Scientist: The target is a polyketide cyclase from Fodinibius, or possibly one domain of it: MDTFKAVAKSEMLIRTPVSEVFESFIDPKITSEFWFTQGSDRLETGKKIEWKWEQFGISATISVTEIKQNELIRYQWHSGEGDTDYRNVEISFESKSDETTFVQVVESGFDKNDDHLIEQVAGQTEGWALVLSASKAWLEHGINLNLISDHKPEI

The starting minibinder is: SLMEEAKEQLEYMLTLSEEEMKEEAEKTIKQASLEEAITFMFAMVEVLQEKGNGNDLEMFIKAAKLFLLVVKFARKRIEELRKEN

Folding the sequences together gives this model.
Amino acid sequence: MDTFKAVAKSEMLIRTPVSEVFESFIDPKITSEFWFTQGSDRLETGKKIEWKWEQFGISATISVTEIKQNELIRYQWHSGEGDTDYRNVEISFESKSDETTFVQVVESGFDKNDDHLIEQVAGQTEGWALVLSASKAWLEHGINLNLISDHKPEI
Amino acid sequence: SLMEEAKEQLEYMLTLSEEEMKEEAEKTIKQASLEEAITFMFAMVEVLQEKGNGNDLEMFIKAAKLFLLVVKFARKRIEELRKEN
């Protein structure tokens, strides 16, 4: 039996220059075209940022821990009801050419003792895949596929 | 492997019409074990990434549509299986 790695990871080639892809995750005026609906500020090391998905009535507080221009965004967000249940998110950007960026998202910090650990990791993995797909559609083609809104339907 | 089997089934679904794709995804996932349903979620992420990294926008959009279906049916199936246990 293979050991399950409790890390949510998704990646995507986005045929857009690295500076533009990176800025789209920093500036909420751009990010809100494909992901959350409202962000309180640009991401900056040491800032606490609020993201809102207004269609779901959901918000998240983001603690930005590191920004390396055109290379890396690191932040933490609260994963659940416990005060110590923080997830770590790392978004890395690698220029593959003047017009192509490889983006990778890695989320860690899942509670390995949770009975639903695998579902939680799968859920975040799918969520990041949708975010990267939505960003690709927007940045490359200027289209909104409604992936985030359609991903979380009311039961 | 379970992952390889799931990816093959998802690739097959992408060859169908959109109506047939929905019917096939629902049928396949409705009968899945817990491990199989979770595997479909991971497999669909890989398939979506592969189609997105390609050069075929129509296939990428179709894969994104299949992804939403797989997630919907897999979450429902997982919920059902968790209630039974």

Where do they meet?

Colleague: The binder's third and fourth helices lie against a largely helical surface of the target, including Ala122, Glu126, Leu130 and Leu147. The turn between them reaches the target's Leu13 and Arg15. All the structures and outcomes here are computed predictions about that interface, not measurements.

Scientist: In the first round, does the R75K variant hold the target more tightly?

Colleague: Seemingly not; its predicted grip stays similar. In the binder's fourth helix, lysine reproduces arginine's salt bridge with the target's Glu126 and hydrogen bond to His151, so either positive side chain appears to serve. The starting design remains the current lead.

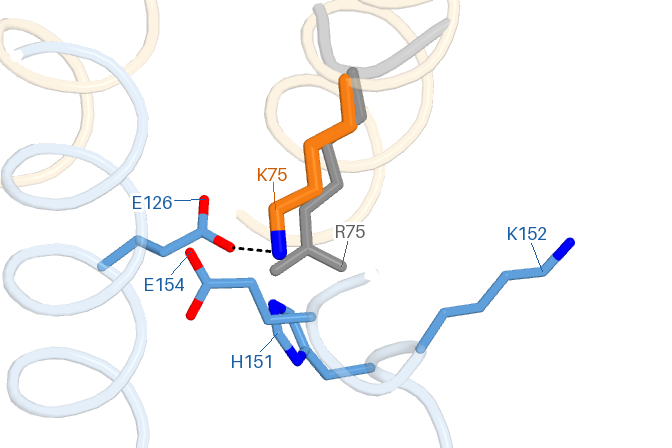
R75K near the target's Glu126, His151 and Glu154, with the old side chain gray, the new one orange and target residues blue. The close-ups each come from a single predicted structure, whose polar contacts are dashed; the description keeps to bonds found in a majority of the models.

Scientist: Is V71Y worse at binding than the current lead?

Colleague: No, it is predicted to be equivalent, and valine stays. Tyrosine keeps valine's contact with the target's Glu126 and also reaches His151, but the binder's Arg75 loses its salt bridge to Glu126. Those changes may cancel.

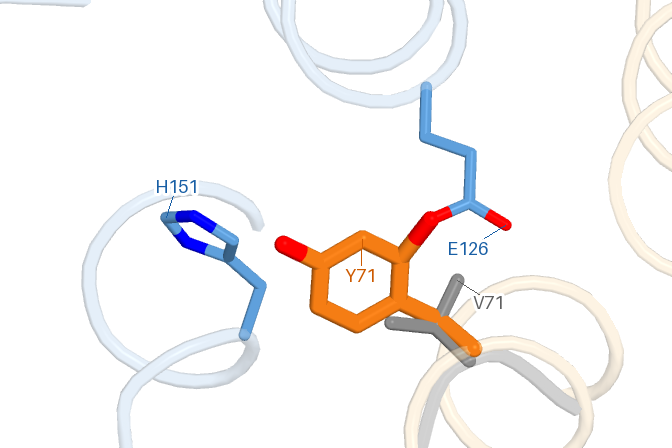
V71Y with the target's Glu126 and His151.

Scientist: Hypothetically, would L68P make binding worse or better?

Colleague: Far worse, by prediction. The binder's Leu68 nestles among the target's Leu130, Leu147, Asp150 and His151, while proline touches only His151 and Pro153. Lacking a backbone amide hydrogen, it probably disturbs the fourth helix too. Leucine stays.

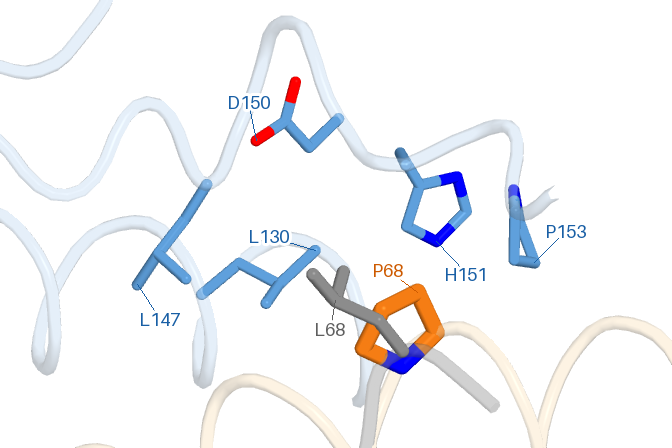
L68P among the target's Leu130, Leu147, Asp150, His151 and Pro153.

Scientist: How would binding shift with L48K?

Colleague: It would likely weaken sharply, so it is dropped. Leu48, in the binder's third helix, only grazes the target's Met12, Ala129 and Ser133. Lysine hydrogen-bonds to Ser133, but that may not repay the cost of tucking a charge into mostly nonpolar surroundings.

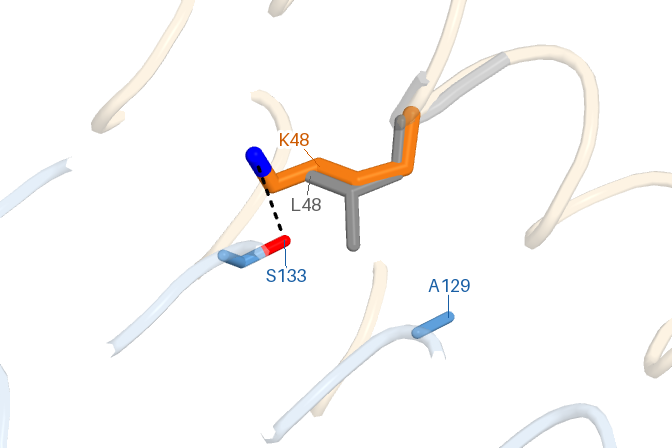
L48K beside the target's Ala129 and Ser133.

Scientist: Would L57N be a gain or a loss?

Colleague: A predicted loss, so leucine remains. Near the start of the binder's fourth helix, Leu57 rests against the target's His141. Asparagine hydrogen-bonds to that histidine instead, suggesting that nonpolar cover for the ring is worth more.

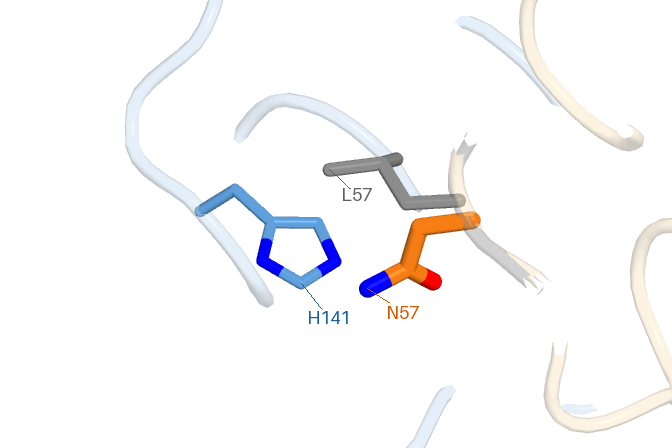
L57N beside the target's His141.

Scientist: Does the F60L variant hold on more tightly?

Colleague: Seemingly not; its modelled grip loosens greatly. The binder's Phe60 lies across the target's Ser133 and Lys136, whereas leucine reaches only Lys136. The binder's Asn55 also loses its hydrogen bond to the target's Arg15. The broad ring may help seat this end of the helix, and it stays.

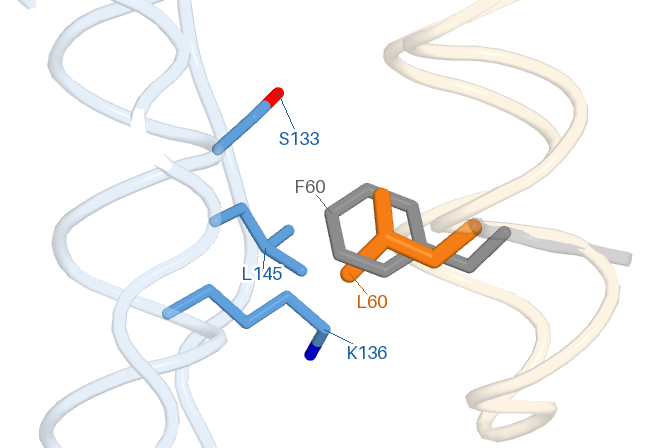
F60L near the target's Ser133, Lys136 and Leu145.

Scientist: Is F42K worse than the current lead?

Colleague: Yes, it is predicted to be far worse and is discarded. From the binder's third helix, Phe42 covers the target's Phe4, Val121, Ala122 and Thr125. Lysine finds no stable partner, and the binder's Met41 loses contact with the target's Ala122. A charge may be unwelcome beside this largely nonpolar patch.

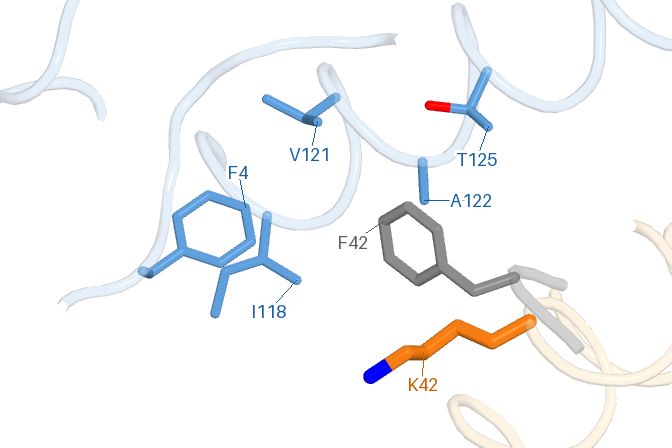
F42K facing the target's Phe4, Val121, Ala122 and Thr125.

Scientist: Would L57D make binding worse or better?

Colleague: Worse, in the prediction, so leucine stays. Like asparagine, aspartate trades packing against the target's His141 for a hydrogen bond. It also approaches the target's negative Glu140, but since neutral asparagine suffers too, lost nonpolar contact is the likelier shared cause.

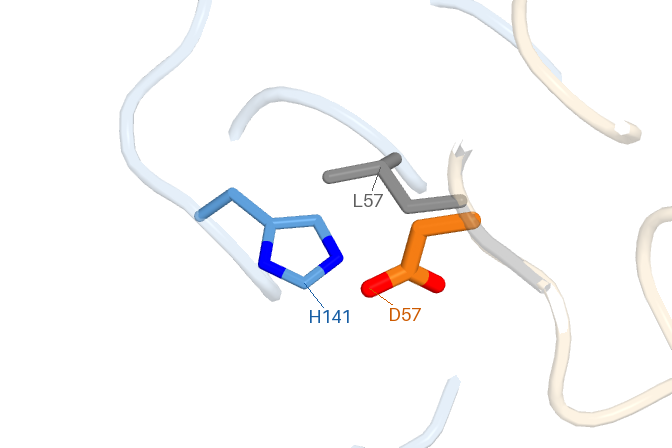
L57D beside the target's His141.

Scientist: How would binding shift with G54A?

Colleague: It would probably not shift, and glycine is retained. In the binder's turn, Gly54 makes a backbone hydrogen bond to the target's Arg15, which alanine merely brushes. The binder's Asn55 also switches from hydrogen bonding to packing against that arginine, so these bonds seem dispensable.

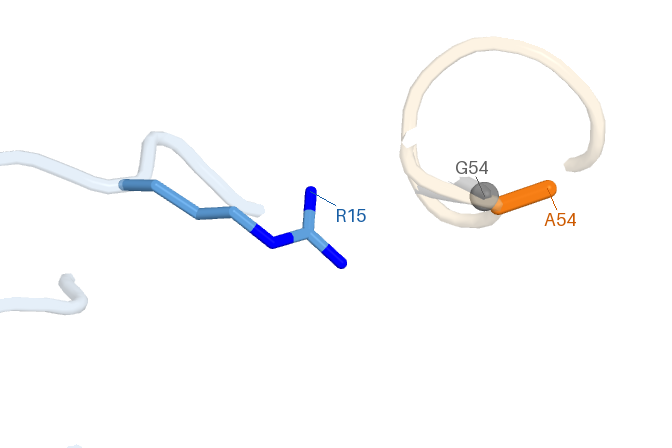
G54A next to the target's Arg15.

Scientist: Would I38T be a gain or a loss?

Colleague: Neither is predicted, so isoleucine stays. Ile38, in the binder's third helix, touches the target's Ile118 and Glu119. Threonine, also branched but smaller, keeps only Ile118, suggesting the Glu119 contact adds little.

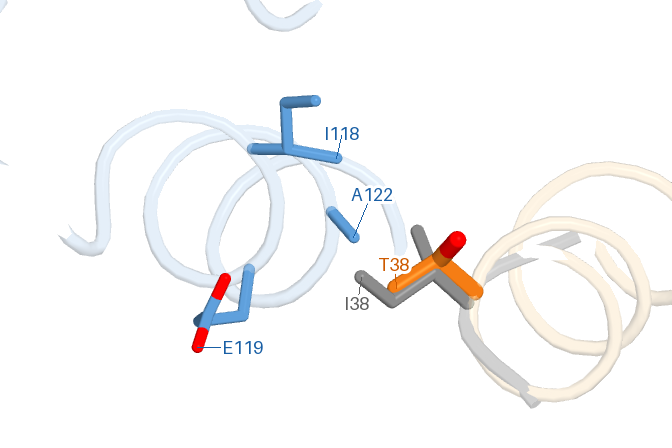
I38T near the target's Ile118, Glu119 and Ala122.

Scientist: Does V71L give a tighter hold?

Colleague: Seemingly not; the computed grip is similar, and valine remains. Leucine keeps the contact with the target's Glu126 and adds Leu130, but the binder's Leu68 lets go of Leu130. The contact appears simply to change hands.

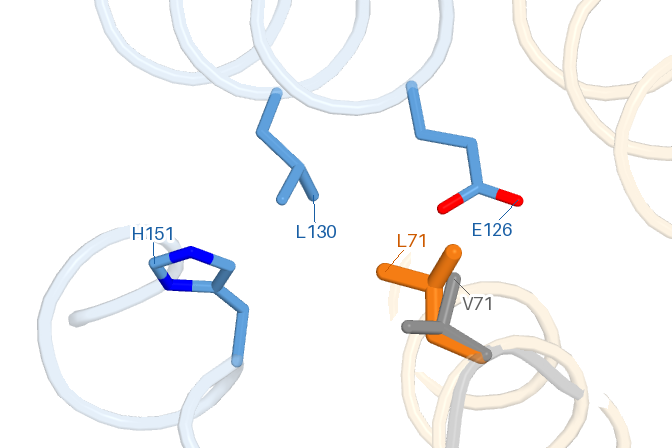
V71L with the target's Glu126, Leu130 and His151.

Scientist: Is L68Y worse than the current lead?

Colleague: Yes, far worse by prediction, so it is set aside. Tyrosine hydrogen-bonds to the backbone of the target's Asp150 and still touches His151, but loses Leu130 and Leu147. Proline loses that same pair, which suggests this hydrophobic spot suits leucine's shape.

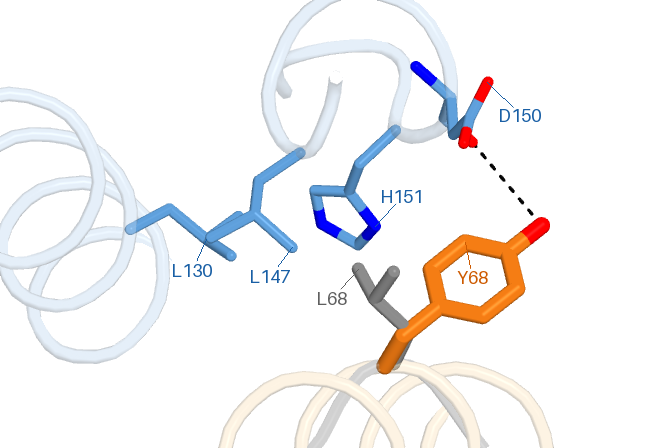
L68Y among the target's Leu130, Leu147, Asp150 and His151.

Scientist: Hypothetically, would A64T make binding worse or better?

Colleague: Better, as modelled, and it becomes the current lead. In the binder's fourth helix, both alanine and threonine sit against the target's Leu147. The slightly larger threonine may fill the space more snugly, though the unchanged contact does not itself explain the gain.

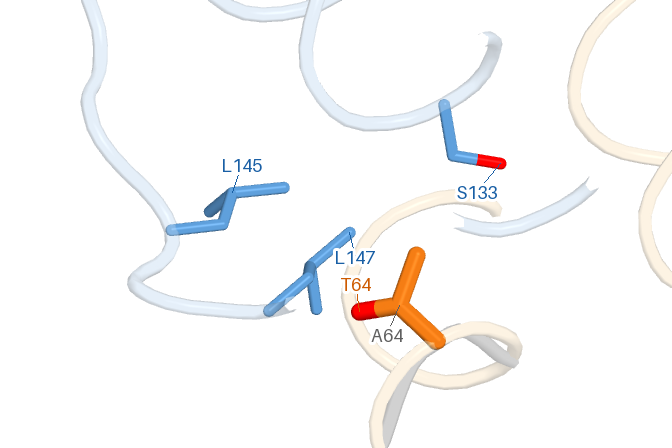
A64T near the target's Ser133, Leu145 and Leu147.

Scientist: With Thr64 in place, how would F42Y shift binding?

Colleague: It would probably not shift, so phenylalanine stays. Tyrosine keeps the target's Ala122 and Thr125 but gives up Val121, while the binder's Met41 picks up the target's Glu126. An uncharged ring seems acceptable here even with a hydroxyl.

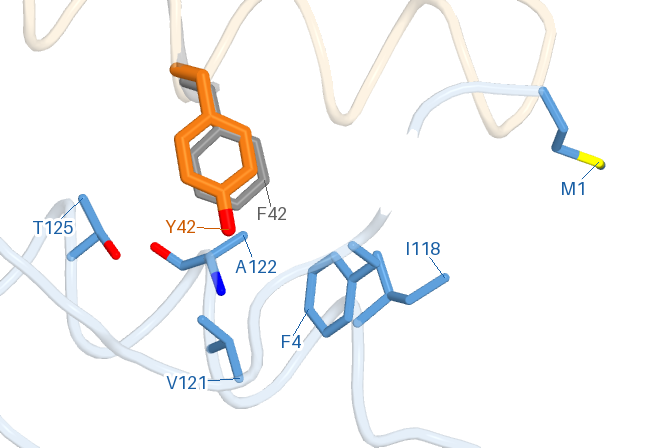
F42Y near the target's Val121, Ala122 and Thr125.

Scientist: Would N53D be a gain or a loss?

Colleague: Neither, by prediction, and asparagine remains. At the end of the binder's third helix, Asn53 touches the target's Leu13 and hydrogen-bonds to its backbone. Aspartate, unable to donate that bond, loses Leu13 but keeps a backbone bond to the target's Arg15. The binder's Gly52 gains a bond to Arg15, perhaps compensating.

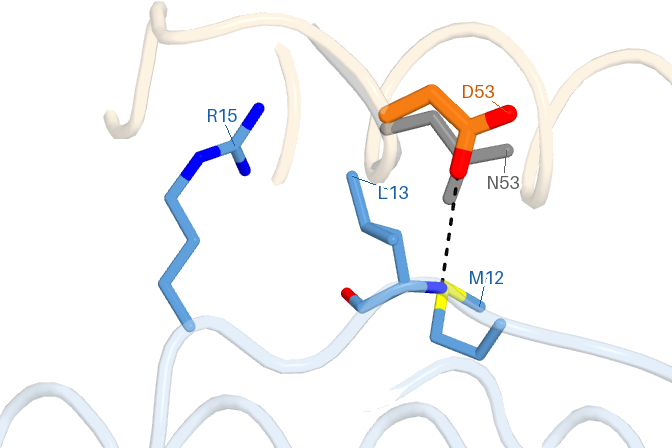
N53D beside the target's Met12, Leu13 and Arg15.

Scientist: Does the M41R variant hold on more tightly?

Colleague: Seemingly yes; its predicted grip improves, making it the current lead, with Thr64 retained. Met41, in the binder's third helix, lies against the target's Ala122. Arginine preserves that contact and forms salt bridges with the target's Glu126 and Glu154. Its long stem and positive tip plausibly suit a nonpolar spot bordered by acids.

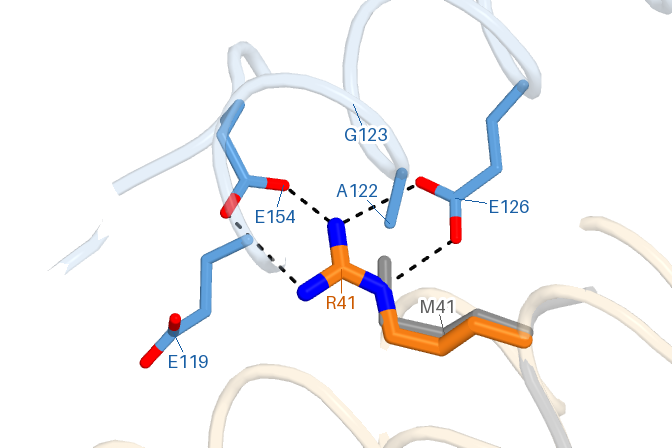
M41R with the target's Ala122, Glu126 and Glu154.

Scientist: Is F42S worse than the current lead?

Colleague: No, it is predicted to be equivalent, and phenylalanine stays. Serine gives up the ring's contacts with the target's Ile118, Val121 and Ala122, while the binder's Arg41 gains a salt bridge to the target's Glu119, which may compensate. Lost packing alone therefore may not explain lysine's result. Its charge could matter, although that round lacks Arg41 and Thr64.

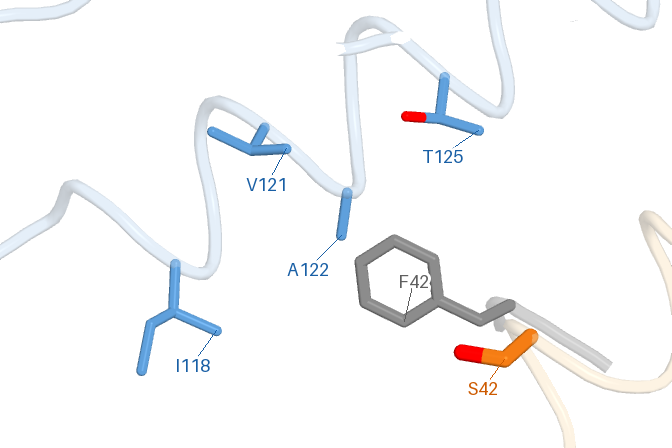
F42S facing the target's Ile118, Val121, Ala122 and Thr125.

Scientist: Which design is best overall?

Colleague: The one carrying A64T and M41R, predicted to bind far better than the start, with a confidently modelled interface: SLMEEAKEQLEYMLTLSEEEMKEEAEKTIKQASLEEAITFRFAMVEVLQEKGNGNDLEMFIKATKLFLLVVKFARKRIEELRKEN

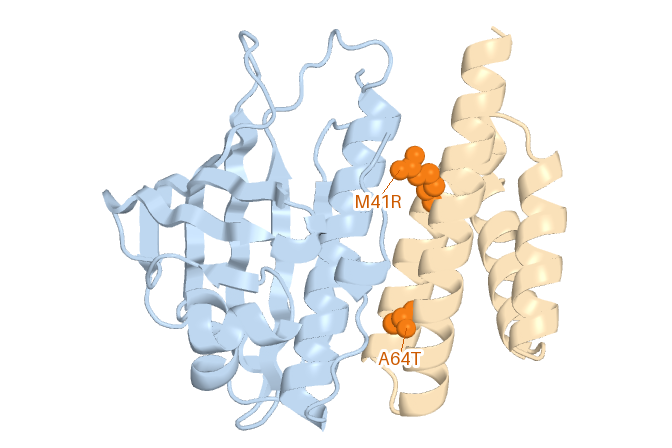
The final complex, with the target pale blue, the binder pale orange and side chains that differ from the start as orange spheres.

Scientist: So what does this target want from a binder?

Colleague: The predictions favor nonpolar packing along the binder's fourth helix: Leu57 against the target's His141, Phe60 across Ser133 and Lys136, and Leu68 beside Leu130. They prefer threonine to alanine at binder position 64, facing the target's Leu147. On the third helix, they favor keeping Leu48 and placing arginine at 41, within reach of the target's Glu126 and Glu154.

Binder positions 38, 53, 54, 71 and 75 tolerate the substitutions tried, and 42 accepts tyrosine or, with Arg41 present, serine. The predictions argue against lysine at 42 or 48, asparagine or aspartate at 57, leucine at 60, and proline or tyrosine at 68. At 48, 57 and 68, a new hydrogen bond does not appear to make up for losing leucine.